# Replacements in an antibody Fv designed against HPr

The target was the phosphocarrier protein HPr from Clostridia: MVSEKVIVLNPTGLHARPAAQLIKTAAQFKSHIIISKDNQQGSAKSLIALLGLGIRQGTEITVMAEGPDEEDALSSLIELIRSGFGELKSY

The starting design was an antibody Fv: VH: EVQLVESGGGLVQPGGSLRLSCAASGFNLISYAIHWVRQAPGKGLEWVASILTAAGLPYYADSVKGRFTISADTSKNTAYLQMNSLRAEDTAVYYCARMVFLPTLPRLKPYWGQGTLVTVSS VL: DIQMTQSPSSLSASVGDRVTITCRASQSIDDELAWYQQKPGKAPKLLIYSATNLASGVPSRFSGSRSGTDFTLTISSLQPEDFATYYCQQTGIYSPPWFTFGQGTKVEIK

Here is the predicted structure of the unmutated complex.
């Protein structure tokens, strides 16, 4: 199992479009992937779970991956979250 | 072992087009962002473009926006940089790279290709 | 955008000298900075990651330090193979552009 903390930087947080992008990315991996906020957890492959976490701009979350491709999964998801899901401006 | 091999460089006239390829081996391209960094002769390193391959999200430096397109074909484990409307200032060695700097994954270190030269000259 | 200002642009030194190269970030990047060495015709080689951590296989004469947004690469006793160009790189992802590099420092034989 591997994990990494990351701060959500994009203005809309993990609302519908960013959550869908995160699910699309997570679904490409065999590992179990869990998003954790404070005392709450949810599968990165479940839209209802992700929306239920109430993750917004500035929220620190933990991404955890466990399985045969756990390092690849963690790296891919952290890069997506740190990039801001295409909502961050380059200036 | 992780390897990145650039190809497709060459001599092209101003206003022309060229497509660079970055063939990856030793890892699945879908799992990592791929970056293009260029270096003009005698000059420093300049980031050009990046793609989050799983999400299909591209990012560009201002100097190349609207002229360059980064893409990836995960079935061929290859990234591409389509360069249109080339200018003399685009003359450089172009590197592709996988750059990961995660504290919890210290074994994931940066890998650079050997570069491919693009010369834009009349 | 994060700008990386590297100094000096070049320096001349003798074998055995202590060499110091500085890189300043235009805003806080925590310790998310790397140092590279580049020799002519070669891709950059990682020396230091996370501001202070020596990369595998890099000689211990190389070290990195941080004070706020100021970062320093030190070569404690310059060797013949250390004549090269050095770059700092911001390695964090706070917003595009993803990575920015310092302008480079060329270390030449005196």
């Amino acid at each position: 199992m591997v994990s990494e903390k990351v701060i959500v930087l994009n203005p809309t947080g993990l609302h519908a479009r960013p959550a869908a992008q995160l699910i699309k990315t997570a679904a490409q991996f065999k590992s179990h992937i869990i998003i954790s906020k404070d005392n709450q957890q949810g599968s990165a492959k479940s839209l209802i779970a992700l929306l239920g976490l109430g993750i917004r701009q500035g929220t620190e979350i933990t991404v955890m991956a466990e399985g045969p491709d756990e390092e690849d999964a963690l790296s891919s998801l952290i890069e997506l979250i740190r990039s801001g899901f295409g909502e961050l401006k380059s200036y | 072992e992780v390897q990145l091999v650039e190809s497709g460089g060459g001599l092209v006239q101003p206003g022309g087009s060229l497509r660079l390829s970055c063939a990856a081996s030793g890892f699945n391209l879908i799992s990592y962002a791929i970056h293009w960094v260029r270096q003009a002769p005698g000059k420093g390193l300049e980031w050009v473009a990046s793609i989050l391959t799983a999400a299909g999200l591209p990012y560009y430096a201002d100097s190349v926006k609207g002229r360059f397109t980064i893409s990836a074909d995960t079935s061929k484990n290859t990234a591409y940089l389509q360069m249109n409307s080339l200018r003399a200032e685009d003359t450089a060695v172009y590197y592709c790279a996988r750059m990961v700097f995660l504290p919890t994954l210290p074994r994931l270190k940066p890998y650079w290709g050997q570069g491919t030269l693009v010369t834009v000259s009349s | 955008d994060i700008q990386m200002t590297q100094s000096p642009s070049s320096l001349s030194a003798s074998v055995g000298d202590r060499v110091t190269i500085t890189c300043r970030a235009s805003q806080s990047i925590d310790d998310e900075l790397a140092w590279y060495q580049q020799k002519p015709g070669k891709a950059p080689k990682l020396l230091i990651y996370s501001a202070t951590n020596l990369a595998s296989g890099v000689p211990s004469r190389f070290s990195g330090s941080r004070s706020g947004t100021d970062f320093t690469l030190t070569i404690s006793s310059l060797q013949p193979e250390d004549f090269a160009t050095y770059y700092c790189q911001q390695t964090g992802i706070y917003s595009p552009p993803w990575f920015t590099f310092g302008q480079g420092t060329k270390v030449e034989i005196k």

The site lay mainly on the target's helical stretches from Gln21 to Gln28 and Glu71 to Ser83, with adjoining loops and the strand residues Val2 and Glu4. The heavy chain made most of the starting contacts. Its CDR-H1 met Gln28, Phe29 and Asp72, CDR-H2 reached from Thr25 across Leu80 to Phe85, and CDR-H3 lay against Val2, Leu74 and Ile78. The light chain's CDR-L3 rested on Arg82 and Ser83.

Residues are numbered sequentially along each chain, and those without a heavy-chain or light-chain label belong to the target. All structures and binding changes here were predicted by computation, and none was observed experimentally.

## 1. Heavy-chain L105H

With heavy-chain L105H, predicted binding suffered relative to the starting design. Heavy-chain Leu105, in CDR-H3, had packed against Val2, Glu71 and Leu74, whereas the histidine variant could not be placed reliably on the target. A flat, polar ring probably fitted the nonpolar surface of Val2 and Leu74 less well than leucine. The starting sequence remained the working design.

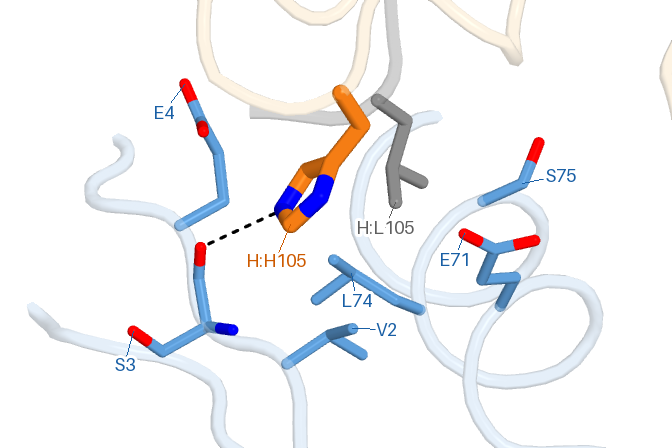
Heavy-chain L105H near Val2, Glu71 and Leu74, with the old side chain in gray, the new one in orange and target residues in blue. Here and below, any dashes link polar atoms that lie close in one sampled model; some don't hold up in repeat predictions, and the text doesn't count them.

## 2. Heavy-chain A33R, L57I and F101W

With the working design as the baseline, heavy-chain A33R, L57I and F101W together lowered predicted affinity sharply. Heavy-chain Ala33 had made a backbone hydrogen bond to Glu79, heavy-chain Leu57 had rested on Phe85, and heavy-chain Phe101 had grazed Arg82. The variant had no dependable bound arrangement. The bulk of arginine or tryptophan may have crowded the interface, but no replacement could be blamed individually. All were dropped.

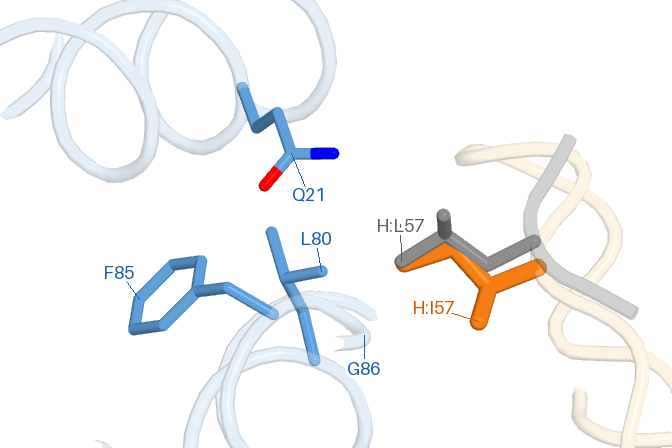
Heavy-chain L57I with Gln21, Leu80, Phe85 and Gly86.

## 3. Heavy-chain A54H

The grip of the heavy-chain A54H variant on the target was predicted to loosen. Heavy-chain Ala54, in CDR-H2, had sat against Thr25 while its backbone hydrogen-bonded to Gln28. With histidine, the model could not settle on a binding position. A loop lying this close to a helix may have had no room for a ring, and alanine was kept.

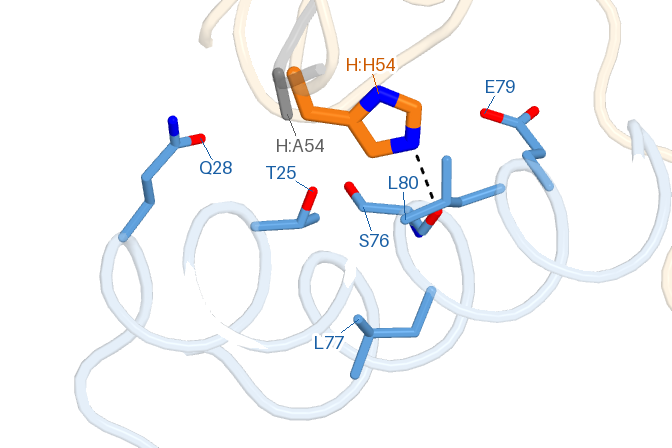
Heavy-chain A54H near Thr25, Gln28 and Leu80.

## 4. Light-chain I93D

Against the working design, light-chain I93D lost heavily on predicted binding. Light-chain Ile93, in CDR-L3, had packed against Arg82, and the aspartate variant gave no trustworthy complex. An acid beside an arginine can look attractive, but a salt bridge needs suitable geometry to repay the cost of shedding water. This position seemed better served by nonpolar contact with the long arginine side chain, and the variant was discarded.

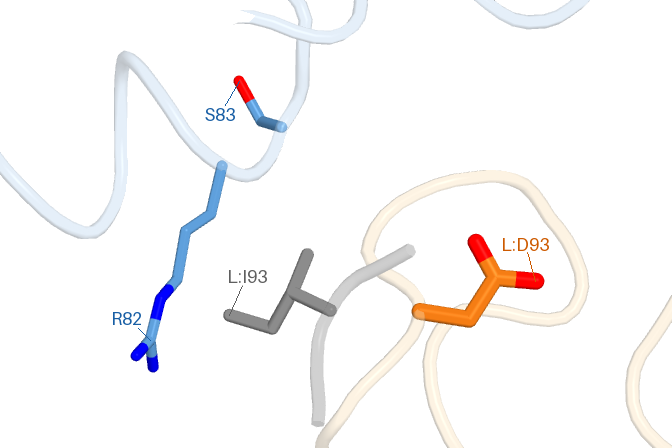
Light-chain I93D beside Arg82 and Ser83.

## 5. Heavy-chain L57G

With heavy-chain L57G in place, the binder was expected to bind much more weakly. Heavy-chain Leu57 had covered Phe85 from CDR-H2, and without its side chain the binding position became uncertain. Glycine probably left the aromatic ring exposed and may also have made the loop more flexible. The working design was unchanged.

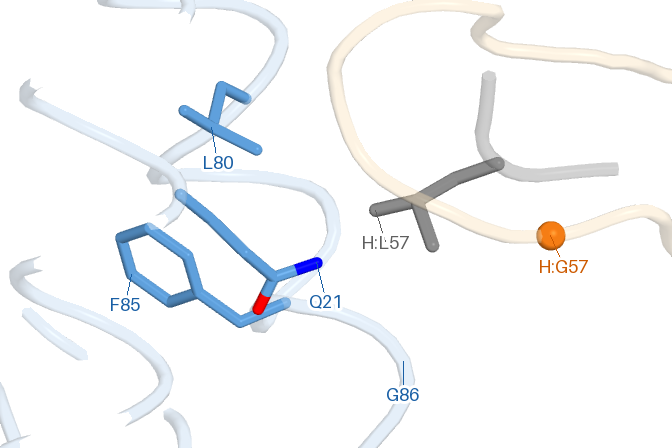
Heavy-chain L57G near Leu80, Phe85 and Gly86.

## 6. Light-chain P97A

In the case of light-chain P97A, computed binding suffered. Light-chain Pro97 had only brushed Ser90, and alanine kept no consistent contact with the target. So small a change in contact hardly explained the result. Proline restricts the backbone and may have helped hold CDR-L3 in shape. It was retained.

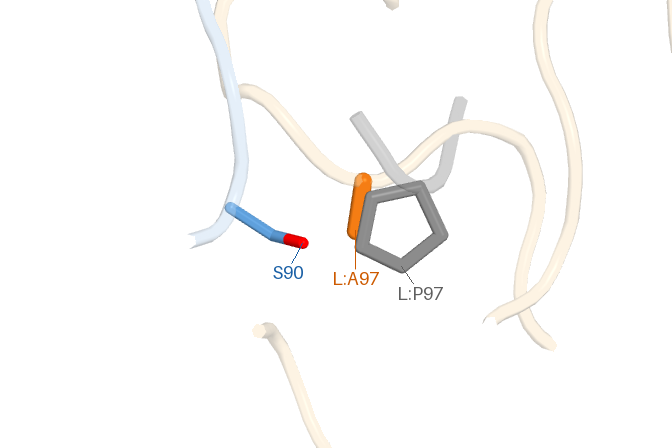
Light-chain P97A and Ser90.

## 7. Heavy-chain L105D

Relative to the working design, heavy-chain L105D greatly lowered predicted affinity. Leucine's packing on Val2, Glu71 and Leu74 gave way to a complex that could not be modelled with confidence. Like histidine, aspartate presumably suited this nonpolar patch poorly. It also brought a negative charge toward Glu71, which may explain the larger loss. Leucine stayed.

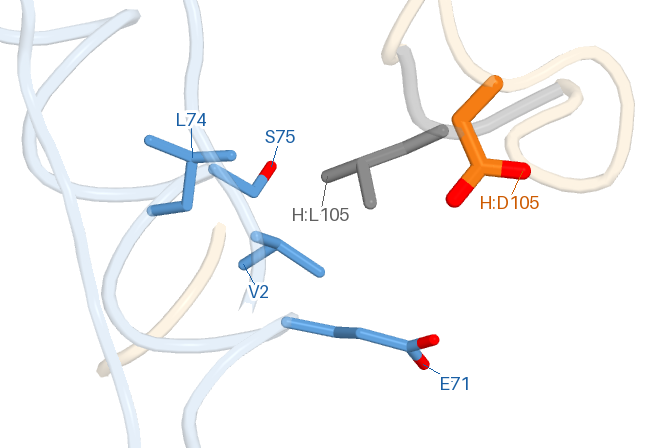
Heavy-chain L105D with Val2, Glu71, Leu74 and Ser75.

## 8. Heavy-chain L57K, Y59K and L105R

The hold of the variant carrying heavy-chain L57K, Y59K and L105R was predicted to loosen greatly. The two leucines had covered Phe85 and the patch around Val2 and Leu74. Heavy-chain Tyr59 had packed on Ser83 and hydrogen-bonded to it and to the Gly86 backbone. No reliable complex emerged with the charged replacements, and none was kept. Their effects could not be separated, but added positive charge apparently did not make up for the original packing, even with Glu71 nearby.

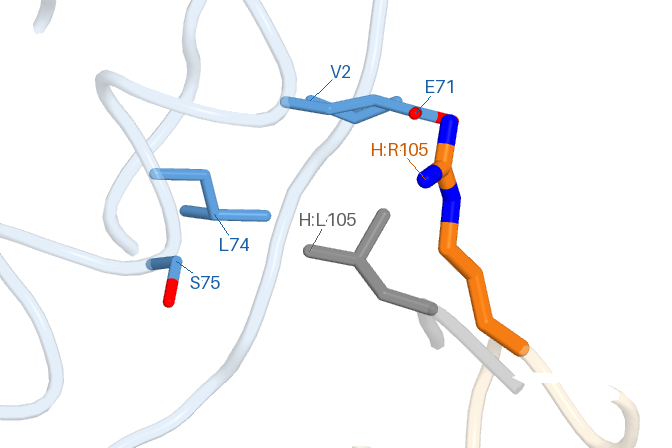
Heavy-chain L105R, laid onto the earlier design's pose, near Val2, Glu71 and Leu74.

## 9. Heavy-chain A54T

Compared with the working design, heavy-chain A54T lost on predicted binding. Alanine had fitted closely against Thr25 and Gln28, but the threonine variant's placement was unresolved. Threonine is smaller than histidine, though it branches right next to the backbone. Both results suggested that this spot had little room for anything beyond a methyl group, and alanine again remained.

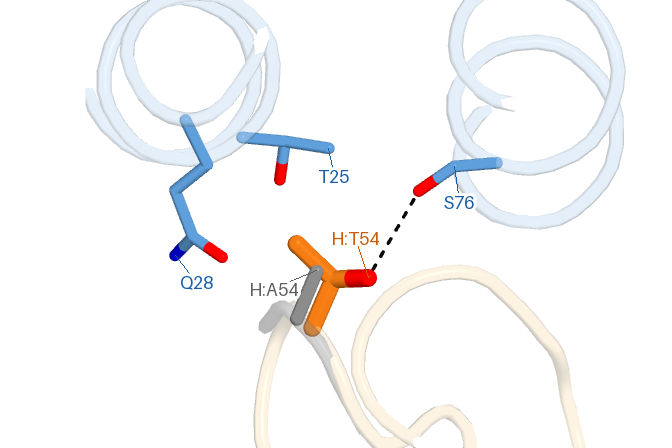
Heavy-chain A54T beside Thr25, Gln28 and Ser76.

## 10. Heavy-chain P103N

With heavy-chain P103N in place, the binder was expected to bind less well. Heavy-chain Pro103, in CDR-H3, had made only glancing contact with Glu4, while asparagine formed a backbone hydrogen bond to it. Hydrogen bonds also appeared from heavy-chain Ser31 to Asp72 and from the heavy-chain Phe101 backbone to Arg82. These gains did not explain the outcome, though losing proline's rigidity may have outweighed them. The replacement was not kept.

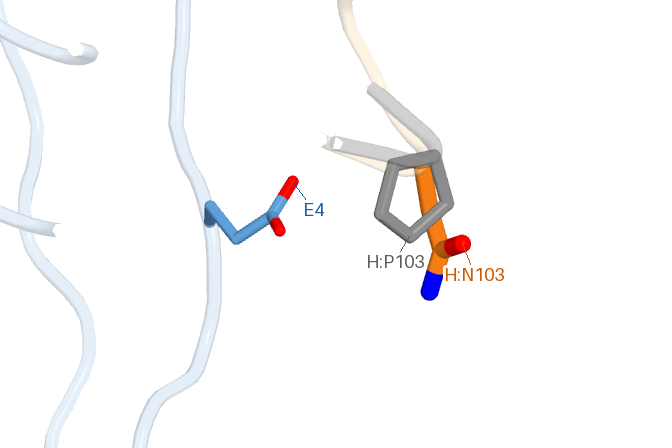
Heavy-chain P103N and Glu4.

## 11. Light-chain E32Y

In the case of light-chain E32Y, predicted binding improved. This CDR-L1 position touched Arg82 only lightly with either residue, but the heavy-chain Phe101 backbone gained a hydrogen bond to that arginine. The same bond had appeared with heavy-chain P103N, so the contacts did not fully account for the gain. Tyrosine may have offered Arg82 a better surface while being less costly than glutamate to shield from water. This variant became the working design.

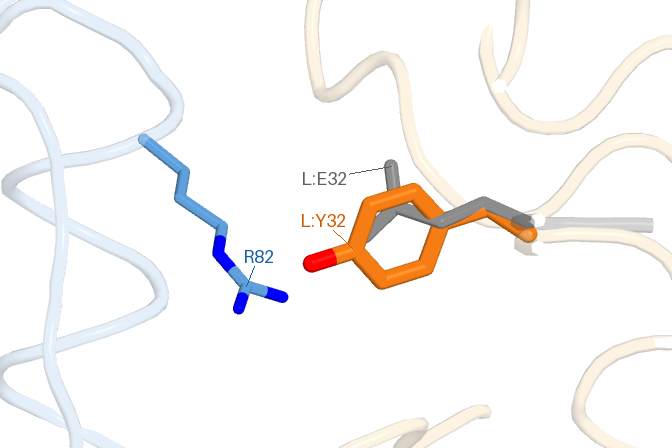
Light-chain E32Y and Arg82.

## 12. Heavy-chain L108F

With the new working design as the baseline, heavy-chain L108F lowered computed affinity substantially. Heavy-chain Leu108, in CDR-H3, had skimmed Glu71 and Ser75, and phenylalanine made no lasting target contact. Heavy-chain Leu57 gained packing on Gln21, but heavy-chain Tyr32 lost its packing on Ser75. Glu79 lost both its hydrogen bond to the heavy-chain Ala33 backbone and its packing with heavy-chain Leu52. These scattered changes suggested that leucine's shape helped seat the neighbouring loops. The variant was set aside.

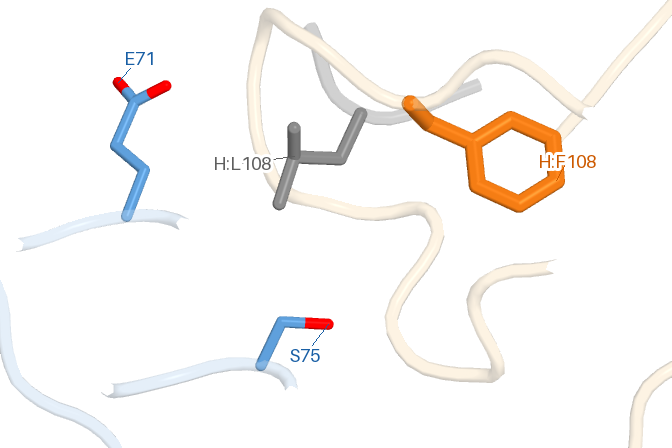
Heavy-chain L108F near Glu71 and Ser75.

## 13. Heavy-chain A55V

The grip of the heavy-chain A55V variant was predicted to tighten. Heavy-chain Ala55, in CDR-H2, had only just reached Lys24, Thr25 and Leu80, whereas valine packed against Gln21 and Lys24. Its extra methyl groups probably filled a gap beside the hydrocarbon portions of those polar side chains. Unlike the adjacent heavy-chain position 54, this one seemed to have room to spare. Valine joined the working design.

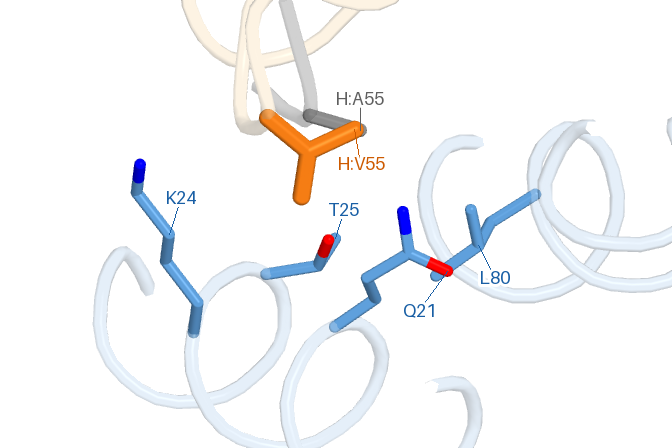
Heavy-chain A55V with Gln21, Lys24, Thr25 and Leu80.

## 14. Heavy-chain L57I and L108A, light-chain T91D

Against the working design, heavy-chain L57I and L108A with light-chain T91D lost by a wide margin on predicted binding. Heavy-chain Ile57 kept leucine's contact with Phe85 and added Gly86. Heavy-chain Ala108 still grazed Ser75 but no longer reached Glu71. Light-chain Asp91, in CDR-L3, formed a salt bridge with Arg82, where threonine had made no consistent contact.

Light-chain Ile93 gained packing on Arg82, but light-chain Tyr94 lost it. Heavy-chain Val55 also lost its packing on Lys24, as did heavy-chain Tyr59 on Gly86. Removing leucine's support at heavy-chain position 108 or burying an acid could have been costly, but neither was tested alone. Despite the salt bridge, the combination was dropped.

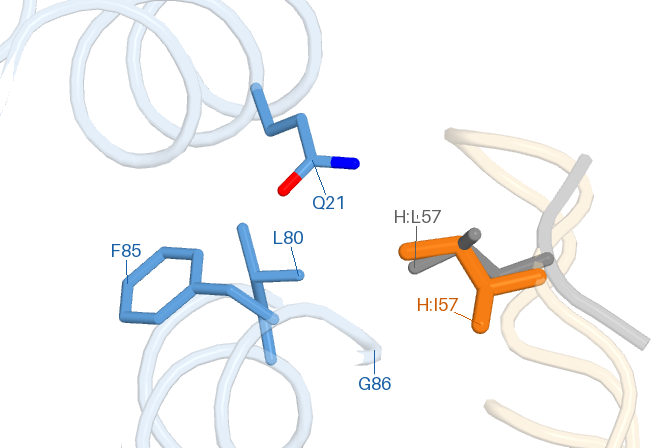
Heavy-chain L57I near Leu80, Phe85 and Gly86.

## 15. Heavy-chain I30T

With heavy-chain I30T in place, the binder was expected to hold the target less firmly. Heavy-chain Ile30, in CDR-H1, had packed on Gln28, while the smaller, more polar threonine merely brushed Gln28 and Ser76. Farther away, light-chain Tyr32 and Tyr94 lost packing on Arg82, and light-chain Ser95 lost it on Leu88. Isoleucine's nonpolar bulk may have steadied the orientation of the whole Fv, and it was retained.

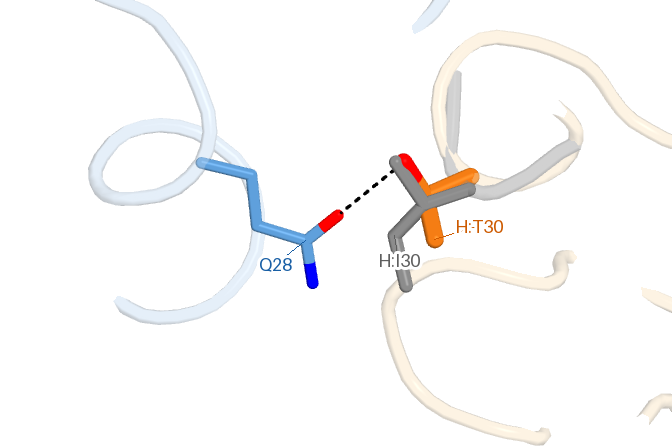
Heavy-chain I30T and Gln28.

## 16. Heavy-chain S31R and L57I, light-chain I93F

For heavy-chain S31R and L57I combined with light-chain I93F, predicted binding improved. Heavy-chain Ser31, in CDR-H1, had packed on Phe29 and Asp72 and made a backbone hydrogen bond to Ser76. Arginine kept only the Phe29 contact, but added a hydrogen bond to the Gln28 backbone and a salt bridge with Asp69. Heavy-chain Ile57 again covered both Phe85 and Gly86. Light-chain Phe93 packed on Glu79 and Arg82, where isoleucine no longer had a stable contact.

Heavy-chain Leu105 gained packing on Ser75, and heavy-chain Arg107 on Glu71. Heavy-chain Tyr32 lost its packing on Ser75, and hydrogen bonds were lost between heavy-chain Ala33 and Glu79 and between heavy-chain Thr104 and Ser3.

Arginine's reach and phenylalanine's broad face plausibly suited their surroundings, but the gain belonged to the set. Heavy-chain L57I had also appeared in two much poorer variants, so its own contribution was unknown. All three replacements entered the working design.

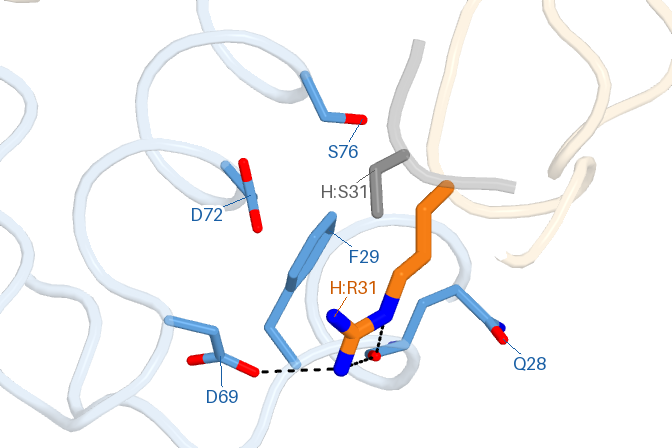
Heavy-chain S31R with Gln28, Phe29, Asp69, Asp72 and Ser76.

## 17. Heavy-chain L52D

Relative to the updated working design, heavy-chain L52D cut predicted affinity severely. Heavy-chain Leu52, in CDR-H2, had packed on Leu80, and the aspartate variant had no convincing bound position. The replacement probably traded a hydrophobic contact for a poorly solvated charge close to the like-charged Glu79. Leucine was kept.

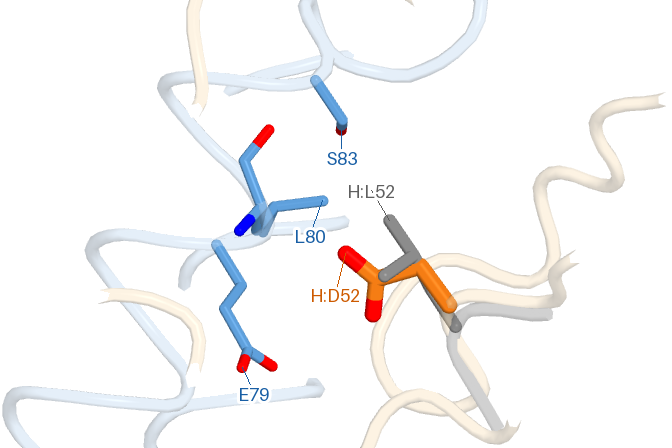
Heavy-chain L52D, laid onto the earlier design's pose, near Glu79, Leu80 and Ser83.

## 18. Heavy-chain L102W and T104H, light-chain S95K

The grip of the variant with heavy-chain L102W and T104H and light-chain S95K was predicted to stay about the same. In CDR-H3, heavy-chain Trp102 kept leucine's packing on Ser75 but lost Ile78. Heavy-chain His104 grazed only Glu4, where threonine had grazed Glu71 too. Neither residue at light-chain position 95 engaged the target consistently, and heavy-chain Leu105 lost its packing on Ser75. These positions may have been tolerant, or opposing effects may have cancelled. The working design stood.

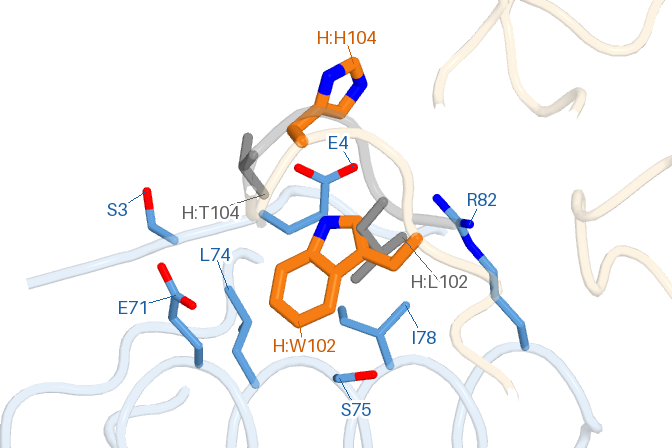
Heavy-chain L102W and T104H near Glu4, Glu71, Ser75 and Ile78.

## The final design and the target's preferences

The best design came from variant 16 and carried heavy-chain S31R, A55V and L57I with light-chain E32Y and I93F. Its interface was modelled with confidence, and its predicted binding was far better than that of the starting design.

Its sequence was: VH: EVQLVESGGGLVQPGGSLRLSCAASGFNLIRYAIHWVRQAPGKGLEWVASILTAVGIPYYADSVKGRFTISADTSKNTAYLQMNSLRAEDTAVYYCARMVFLPTLPRLKPYWGQGTLVTVSS VL: DIQMTQSPSSLSASVGDRVTITCRASQSIDDYLAWYQQKPGKAPKLLIYSATNLASGVPSRFSGSRSGTDFTLTISSLQPEDFATYYCQQTGFYSPPWFTFGQGTKVEIK

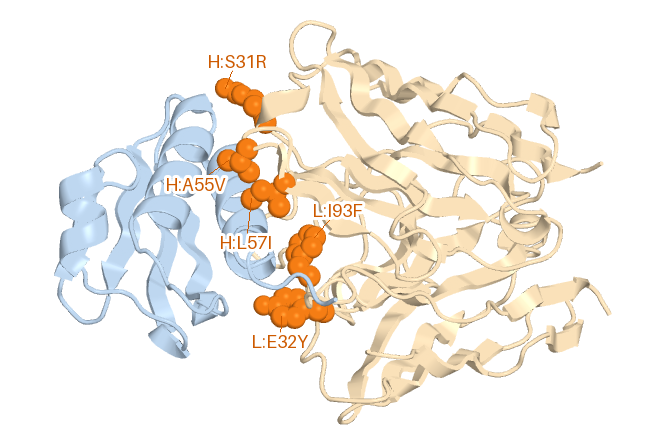
The whole final complex, with the target in pale blue, the binder in pale orange and side chains that differ from the start as orange spheres.

The predictions favored a core of aliphatic heavy-chain residues: Leu52 on Leu80, leucine or isoleucine at position 57 on Phe85, and Leu105 on Val2 and Leu74. Along the other helix, they favored heavy-chain Ile30 against Gln28, a small Ala54 against Thr25, and the larger Val55 against Gln21 and Lys24. Heavy-chain Leu108, which finally packed on Glu71 and Asp72, was also best left in place.

Around Arg82, the favored design used aromatic side chains, with light-chain Tyr32 packing and hydrogen-bonding there and light-chain Phe93 spanning Arg82 and Glu79. Its other polar anchors were heavy-chain Tyr32 on Asp72, heavy-chain Tyr59 on Ser83 and Gly86, and heavy-chain Arg31 on Asp69. These three heavy-chain residues and light-chain Phe93 were never tested individually.

The predictions disfavored polar or charged residues in place of the packing leucines, aspartate at light-chain position 93, glycine over Phe85, and extra bulk at heavy-chain positions 54 and 108. They also favored keeping heavy-chain Pro103 and light-chain Pro97, although both made little contact. Overall, the model preferred close nonpolar packing and well-supported loops, and a new hydrogen bond or salt bridge did not by itself ensure better predicted binding.